Tuning a helical minibinder against a MarR-type protein

The target is an HTH marR-type domain-containing protein from Actinomycetes, possibly just one domain of it.

Target sequence: MTTSSADAPEHLRLAEALVRMTHVVQQVFSEESRRLGLTSPQAQLMCQLTEGPVGMTELSRSLHLERSSLSGLVDRVERRALVRRVPDDCDRRVNRIALTEEGDSLAHEVHNAISKQLEELTDAARVADAGAMTSALLRIAEHYDATRS

Starting binder, 71 residues: PSAEERRYYRRIQLRLGLIAAEQRKQAILEKMEDAAALGDPEEKERLAKALREAMEAIERIERSYEEALKQ

This is the structural model for those sequences.
């Protein structure tokens, strides 16, 4: 009886596939951001702000940046008039970061460009049941988010 | 772990390294915008060297991954 690498434990095959897709998404994000004149960190910051102002502590956590690195990133994007610092209503020592009108427009352009590229890749790969794939990925992600709350 | 399992772990580790190396490259590019705006030629040269090193690391990891696929 013969065995092949296709008989590898399913959990290792899944892990490798997900890690490989993480890199693909990272590359698409960087390439589309660059085409729109943004570094990947700049675009990531702006995408975190599309649903409203966010505090520096939360941004530091979500972007995995030390406070000083985040402050420098915000300064660079603020100099481009894409974000602004706003004081928190309850504590004026706490800054929230908000998109400007131009920043909001550009953040949505980034989001749309990335979504389009990922859709094109999925279509070109001829995934037999893209809907089932999407549902499975979302269930995993939603479970992860729930265990963190 | 089996020999097959060790091959999968190595490929996963190489991809995780590639993700981290790309993040480092993007951080350098971000800092280079600031150095260019300030007109600091020493900082600009230091960042350019760091960028070349980051790109070389990415290439090394990519080659290692390709070699791992052949095994």

The site is mostly helical. It runs along the target's L12, E16, V19, R20 and H23, continues past R34 and T39 through Q42, and reaches R76, R79 and R80. The binder laid its first helix along this surface, with Y65 reaching in from its second.

All structures and binding effects here were computed, not measured, and could be mistaken. Every swap was made in the binder, and each trial was compared with the baseline, the best design up to that point.

1. When E5T, L29N and E30F were modeled together, the complex was strongly destabilized. No reliable pose emerged. The binder's E30 had hydrogen-bonded to the target's T39 and Q42 and formed a salt bridge with R76, none of which a phenyl ring can do. That makes E30F a suspect, though E5T also altered a residue resting on the target's P9 and L12. L29 had only grazed the target.

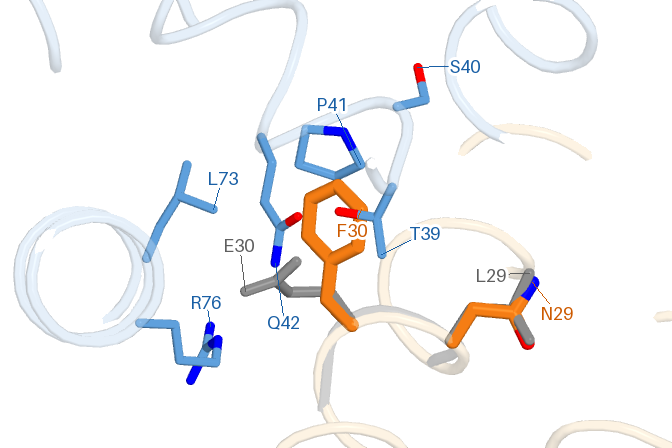
E30F and L29N laid onto the earlier pose near the target's T39, Q42 and R76, with old side chains gray, new ones orange and target residues blue. These views use one predicted model apiece and draw its polar contacts as dashes; only those that persist from model to model count as bonds in the text.

2. The binding outlook for Q26E was likely positive. The binder's glutamine had packed against the target's S40 and P41 and hydrogen-bonded to the S40 backbone. Glutamate stayed against S40 and formed a salt bridge with the target's R34. The new charge pair probably outweighed the losses, which included the binder's E30 hydrogen bond to T39. This became the baseline.

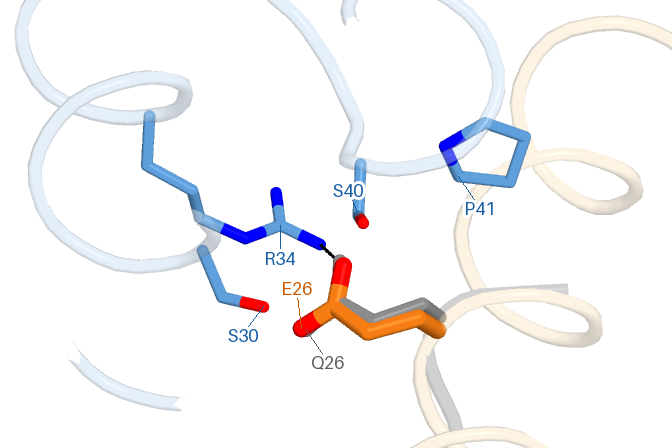
Q26E with the target's S30, R34, S40 and P41.

3. My read on Y8L was probably no real difference in predicted affinity. Tyrosine had lain across the target's P9, L12, R13 and E16, while leucine touched A8, L12 and E16. A smaller hydrophobic side chain apparently covered this patch adequately. The baseline stayed as it was.

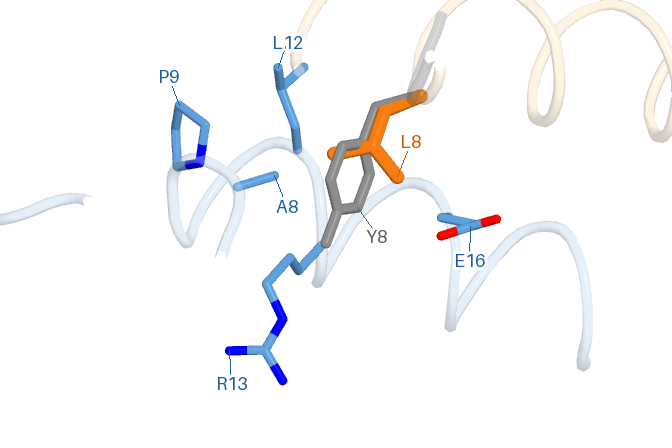
Y8L with the target's A8, P9, L12, R13 and E16.

4. Against the target, the Y8W and L29Y variant was predicted to perform worse than the baseline. Tryptophan covered much the same patch as tyrosine, and the binder's Y29 reached the target's R34. The binder's Y65 gained a hydrogen bond to E16, but its E33 lost one to Q42. The larger rings brought no net benefit, and I couldn't pin the loss on either.

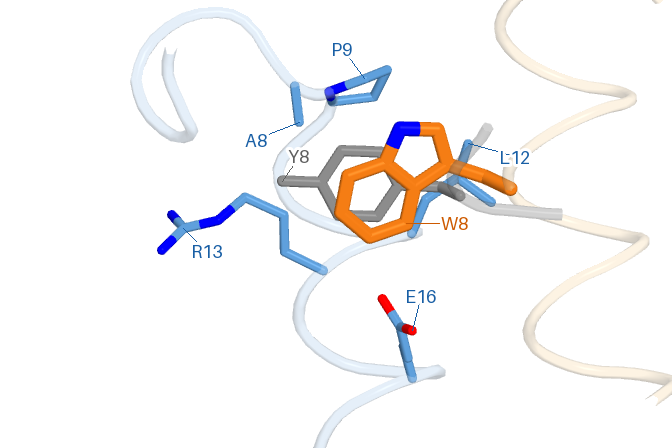
Y8W with the target's A8, P9, L12, R13 and E16.

5. Modeling E4L, R11K and I19L together left the complex much less stable. The binder's L4 touched the target's A8, and K11 kept the salt bridge to E16 but lost arginine's packing there. I19 had sat against the target's T22 and H23, with a backbone hydrogen bond to its Q26. Leucine touched T22 and Q26 but lost that bond and H23, which the binder's R15 also stopped packing against. A looser fit mid-helix may have contributed.

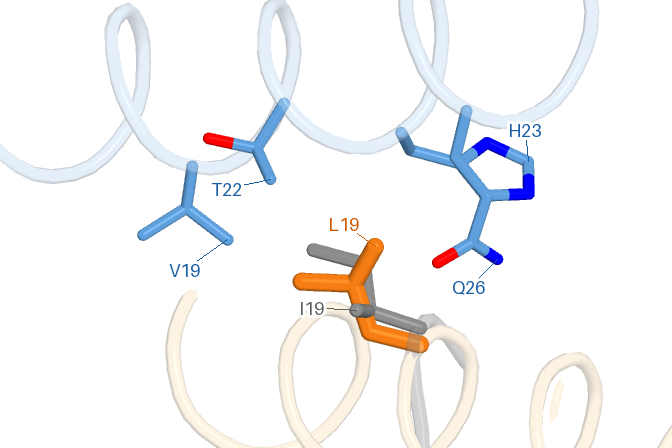
I19L with the target's V19, T22, H23 and Q26.

6. For E30R, the predicted binding outlook was strongly negative. The binder's glutamate had nestled among the target's T39, P41, Q42 and L73, pairing with R76. With arginine there, the binder had no dependable pose. This swap came alone, so it showed how sensitive the position was. The likely cause was a longer, positive side chain facing the target's own arginine.

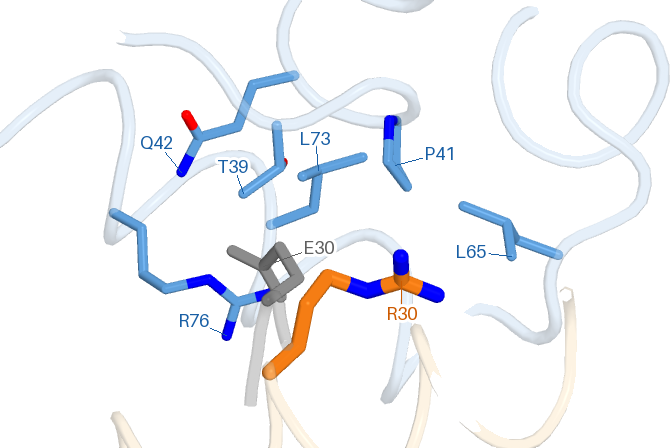
E30R with the target's T39, P41, Q42, L73 and R76.

7. I read Y9V as probably making no real difference to predicted affinity. Tyrosine had packed against the target's L12, which the shorter valine only brushed. That contact seemed to be worth little, perhaps because other binder residues also covered L12. The swap was not kept.

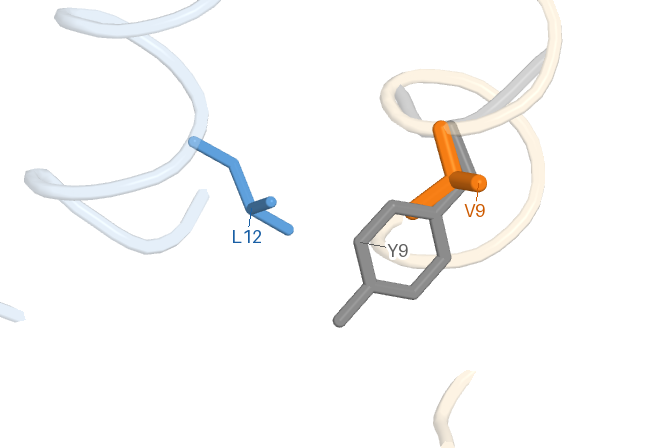
Y9V beside the target's L12.

8. The variant with E4Y, L29K and E30N fared worse than the baseline in the model. Binder positions 4 and 29 stayed at the fringe of the interface. N30 hydrogen-bonded to the target's T39 and Q42 and still touched R76, but the salt bridge was gone, along with packing on P41, Q42 and L73. This suggested that hydrogen bonds could not fully replace the charge, although the other swaps may have contributed.

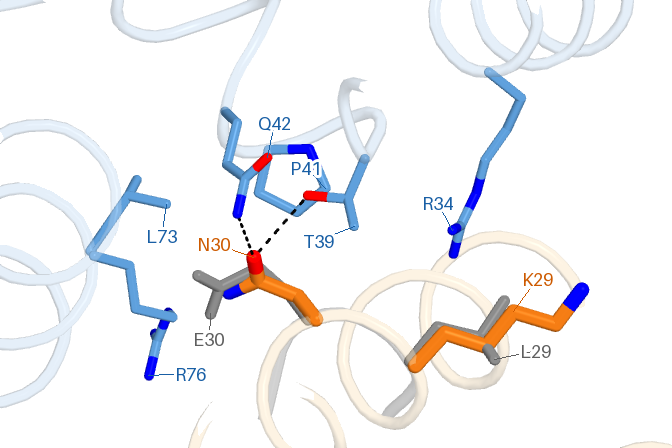
E30N and L29K with the target's R34, T39, Q42 and R76.

9. When Y8L and L38E were modeled, the complex was essentially unaffected. The binder's L8 again lay on the target's A8, L12 and E16. L38 had made no steady contact, and glutamate there only skimmed the target's R79. An opposite charge nearby, with no salt bridge formed, seemed to add little. Neither swap was kept.

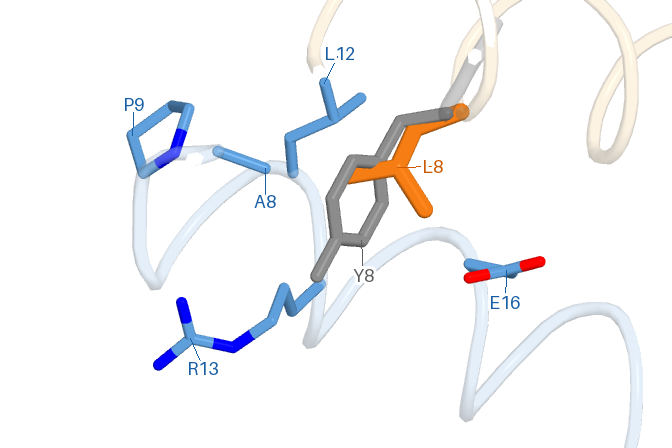
Y8L with the target's A8, P9, L12, R13 and E16.

10. The binding outlook for L18F was likely neutral. Leucine and phenylalanine both packed against the target's H23, and the ring found no additional partner. Either hydrophobic side chain appeared to serve, so the baseline kept leucine.

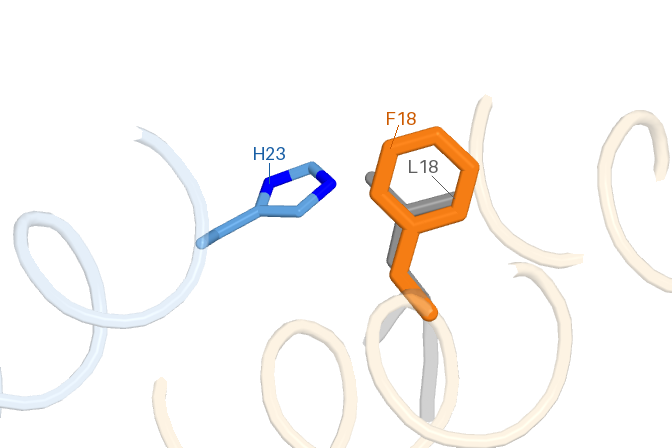
L18F beside the target's H23.

11. My read on Y8L, R15L and L29Y was a probable gain in predicted affinity. The binder's R15 had hydrogen-bonded to the target's H23, but it also held a positive charge close to R20. Leucine gave up H23 and kept the packing on V19 and R20 without that repulsion. The binder's L8 lay on P9, L12 and R13, while Y29 hardly touched the target. Its E30 and Y65 also regained hydrogen bonds to the target's T39 and E16, respectively. Relief of the charge clash was a plausible explanation, but R15L was never tested alone. All three swaps entered the baseline.

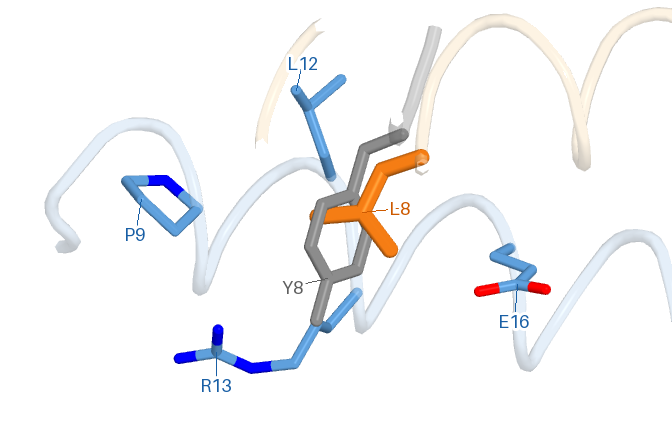
Y8L with the target's P9, L12, R13 and E16.

12. Against the target, the Y29F and E33H variant was predicted to do worse than the baseline. The binder's F29 settled onto the target's T39, while H33 leaned on R76 and lost glutamate's hydrogen bond to Q42. The binder's E26 also lost a hydrogen bond to the S40 backbone, which it had made in the baseline, and Y65 came off R20. The new packing apparently failed to make up for these losses.

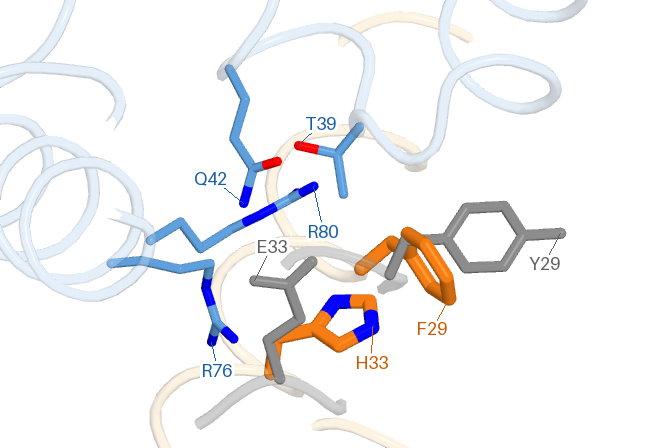
E33H and Y29F with the target's T39, Q42, R76 and R80.

13. When L8K, I12M and L18N were modeled, the complex was severely destabilized. No trustworthy pose remained to inspect. The binder's L8 had covered the target's P9, L12 and R13, its I12 had rested on A15 and E16, and its L18 on H23. Making two of these polar and the other more flexible may have weakened the helix's hydrophobic face. Lysine could also have been repelled by R13.

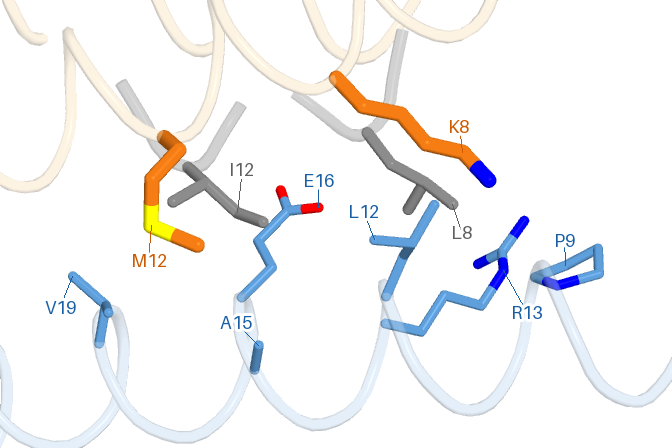
I12M and L8K with the target's P9, L12, R13, A15, E16 and V19.

14. For L8W, I19V and E22K together, the computed binding outlook was very poor. The model could not place this binder with confidence. Valine shortened the side chain that had fitted against the target's T22 and H23, lysine reversed a charge beside the target's Q26, and tryptophan added bulk near L12. Any of these could have hurt, and without a pose the contacts couldn't say which.

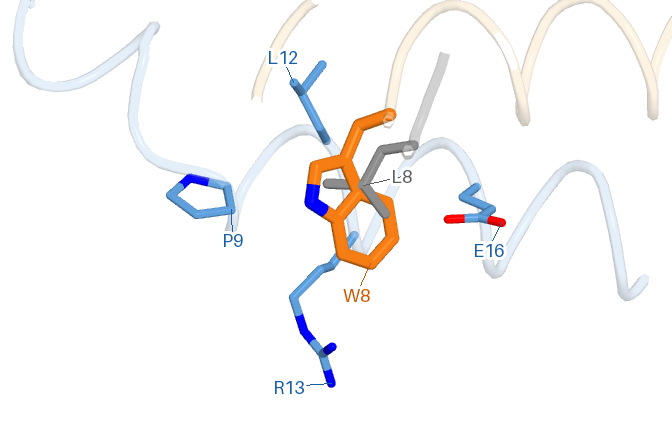
L8W with the target's P9, L12, R13 and E16.

15. I read R11H, L15W and E33L as a probable large loss in predicted affinity. The binder's H11 hydrogen-bonded to the target's E16 but lost arginine's salt bridge. W15 spread across E16, V19, R20 and H23, adding its own hydrogen bond to E16. Farther along, L33 could not bond to the target's Q42, and the binder's E30 lost its bonds to T39 and Q42. Broader contact in one place seemed a poor trade for this polar network.

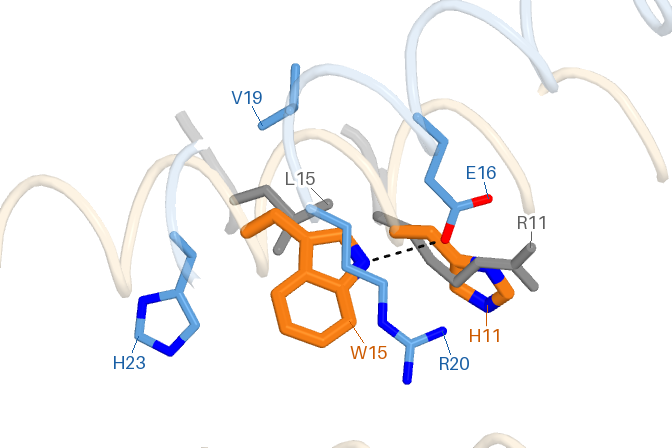
L15W and R11H with the target's E16, V19, R20 and H23.

16. The E26F and L69Y variant performed far worse than the baseline in the model. Binder position 69 remained marginal, just brushing the target's E16 and R20. F26 still packed on S40 and P41, but it had no way to hydrogen-bond to the S40 backbone or offer a charge to R34. The binder's E30 and E33 both lost their hydrogen bonds to the target's Q42. I inferred that the ring had disturbed its polar neighbors, though L69Y could not be ruled out.

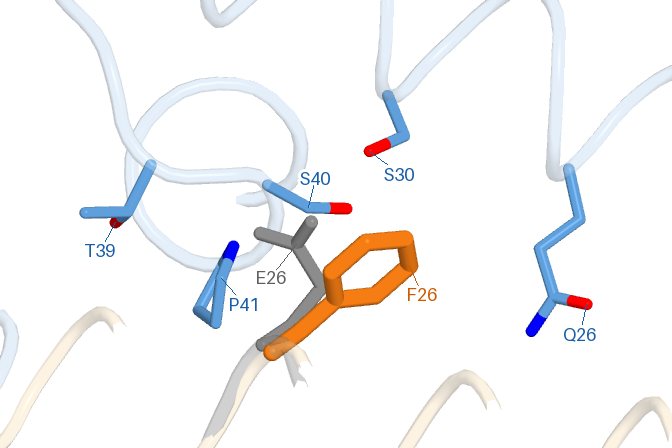
E26F with the target's Q26, S30, T39, S40 and P41.

17. When Q23E and I61L were modeled, the complex was stabilized. Binder position 23 only grazed the target's Q26 before and after, and position 61, on the second helix, had no steady target contact either way. The contacts didn't explain the gain. Both swaps were carried into the baseline.

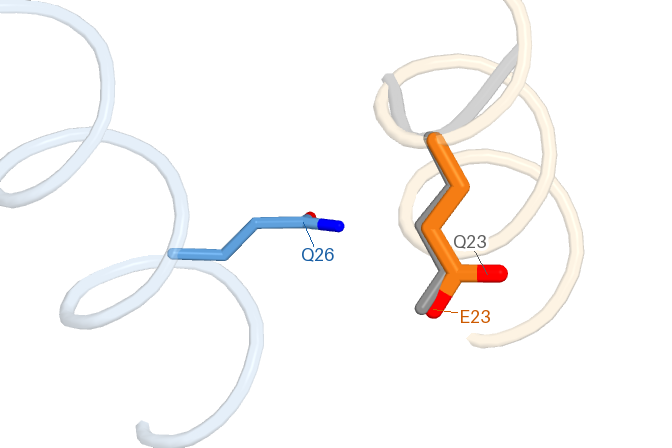
Q23E beside the target's Q26.

18. The binding outlook for Y9R and A36E was likely neutral. Arginine packed against the target's L12 as tyrosine had, presumably through the hydrocarbon part of its side chain. Binder position 36 made no lasting contact as either residue. The baseline was unchanged.

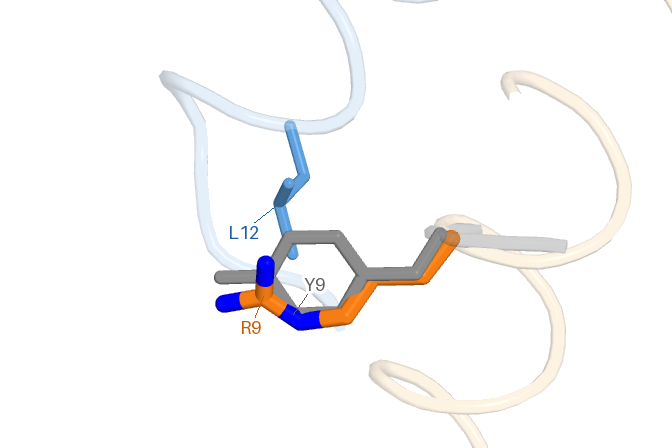
Y9R beside the target's L12.

The best design overall came from trial 17 and carried Y8L, R15L, Q23E, Q26E, L29Y and I61L. It was predicted to bind far better than the starting design, with a confidently modeled interface.

Final binder: PSAEERRLYRRIQLLLGLIAAEERKEAIYEKMEDAAALGDPEEKERLAKALREAMEAIERLERSYEEALKQ

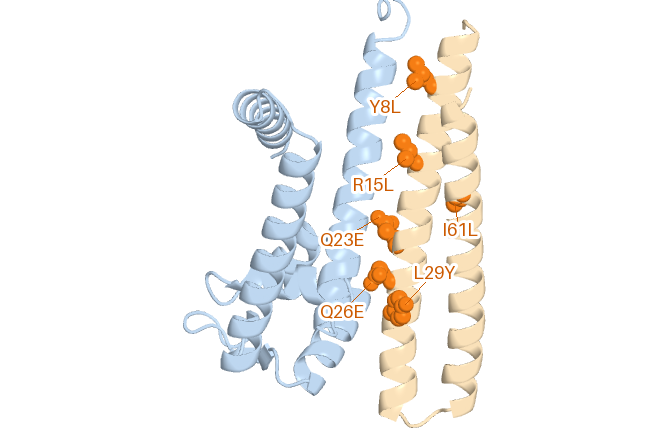
The final complex, with the target pale blue, the binder pale orange and the side chains that differ from the start as orange spheres.

So what does this target want? At one end of the binder's long helix, the predictions favor acidic side chains facing the target's arginines. In the final model, the binder's E26 paired with R34, E30 with R76, E33 with R80, and D34 with R76 and R79. The same cluster hydrogen-bonded to the target's T39, Q42 and S40 backbone. Single swaps supported glutamate at binder positions 26 and 30, while the case for E33 rested on combined swaps.

Along the rest of the helix, the predictions favor medium-sized hydrophobic side chains: the binder's L8, I12, L15, L16, L18 and I19, lying along the target from P9 to H23. The binder's R11 and Y65 supplied polar partners for the target's E16. Position 9 was forgiving, and positions 8 and 18 accepted tyrosine and phenylalanine, respectively, about as well as leucine.

The clearest thing to avoid is a positive charge at binder position 30. With less certainty, the predictions also argue against an arginine at 15 beside the target's R20, nonpolar replacements in the acidic cluster, polar residues on the hydrophobic face, and reshaping I19. Bigger side chains sometimes touched more of the target, but that alone did not improve predicted binding.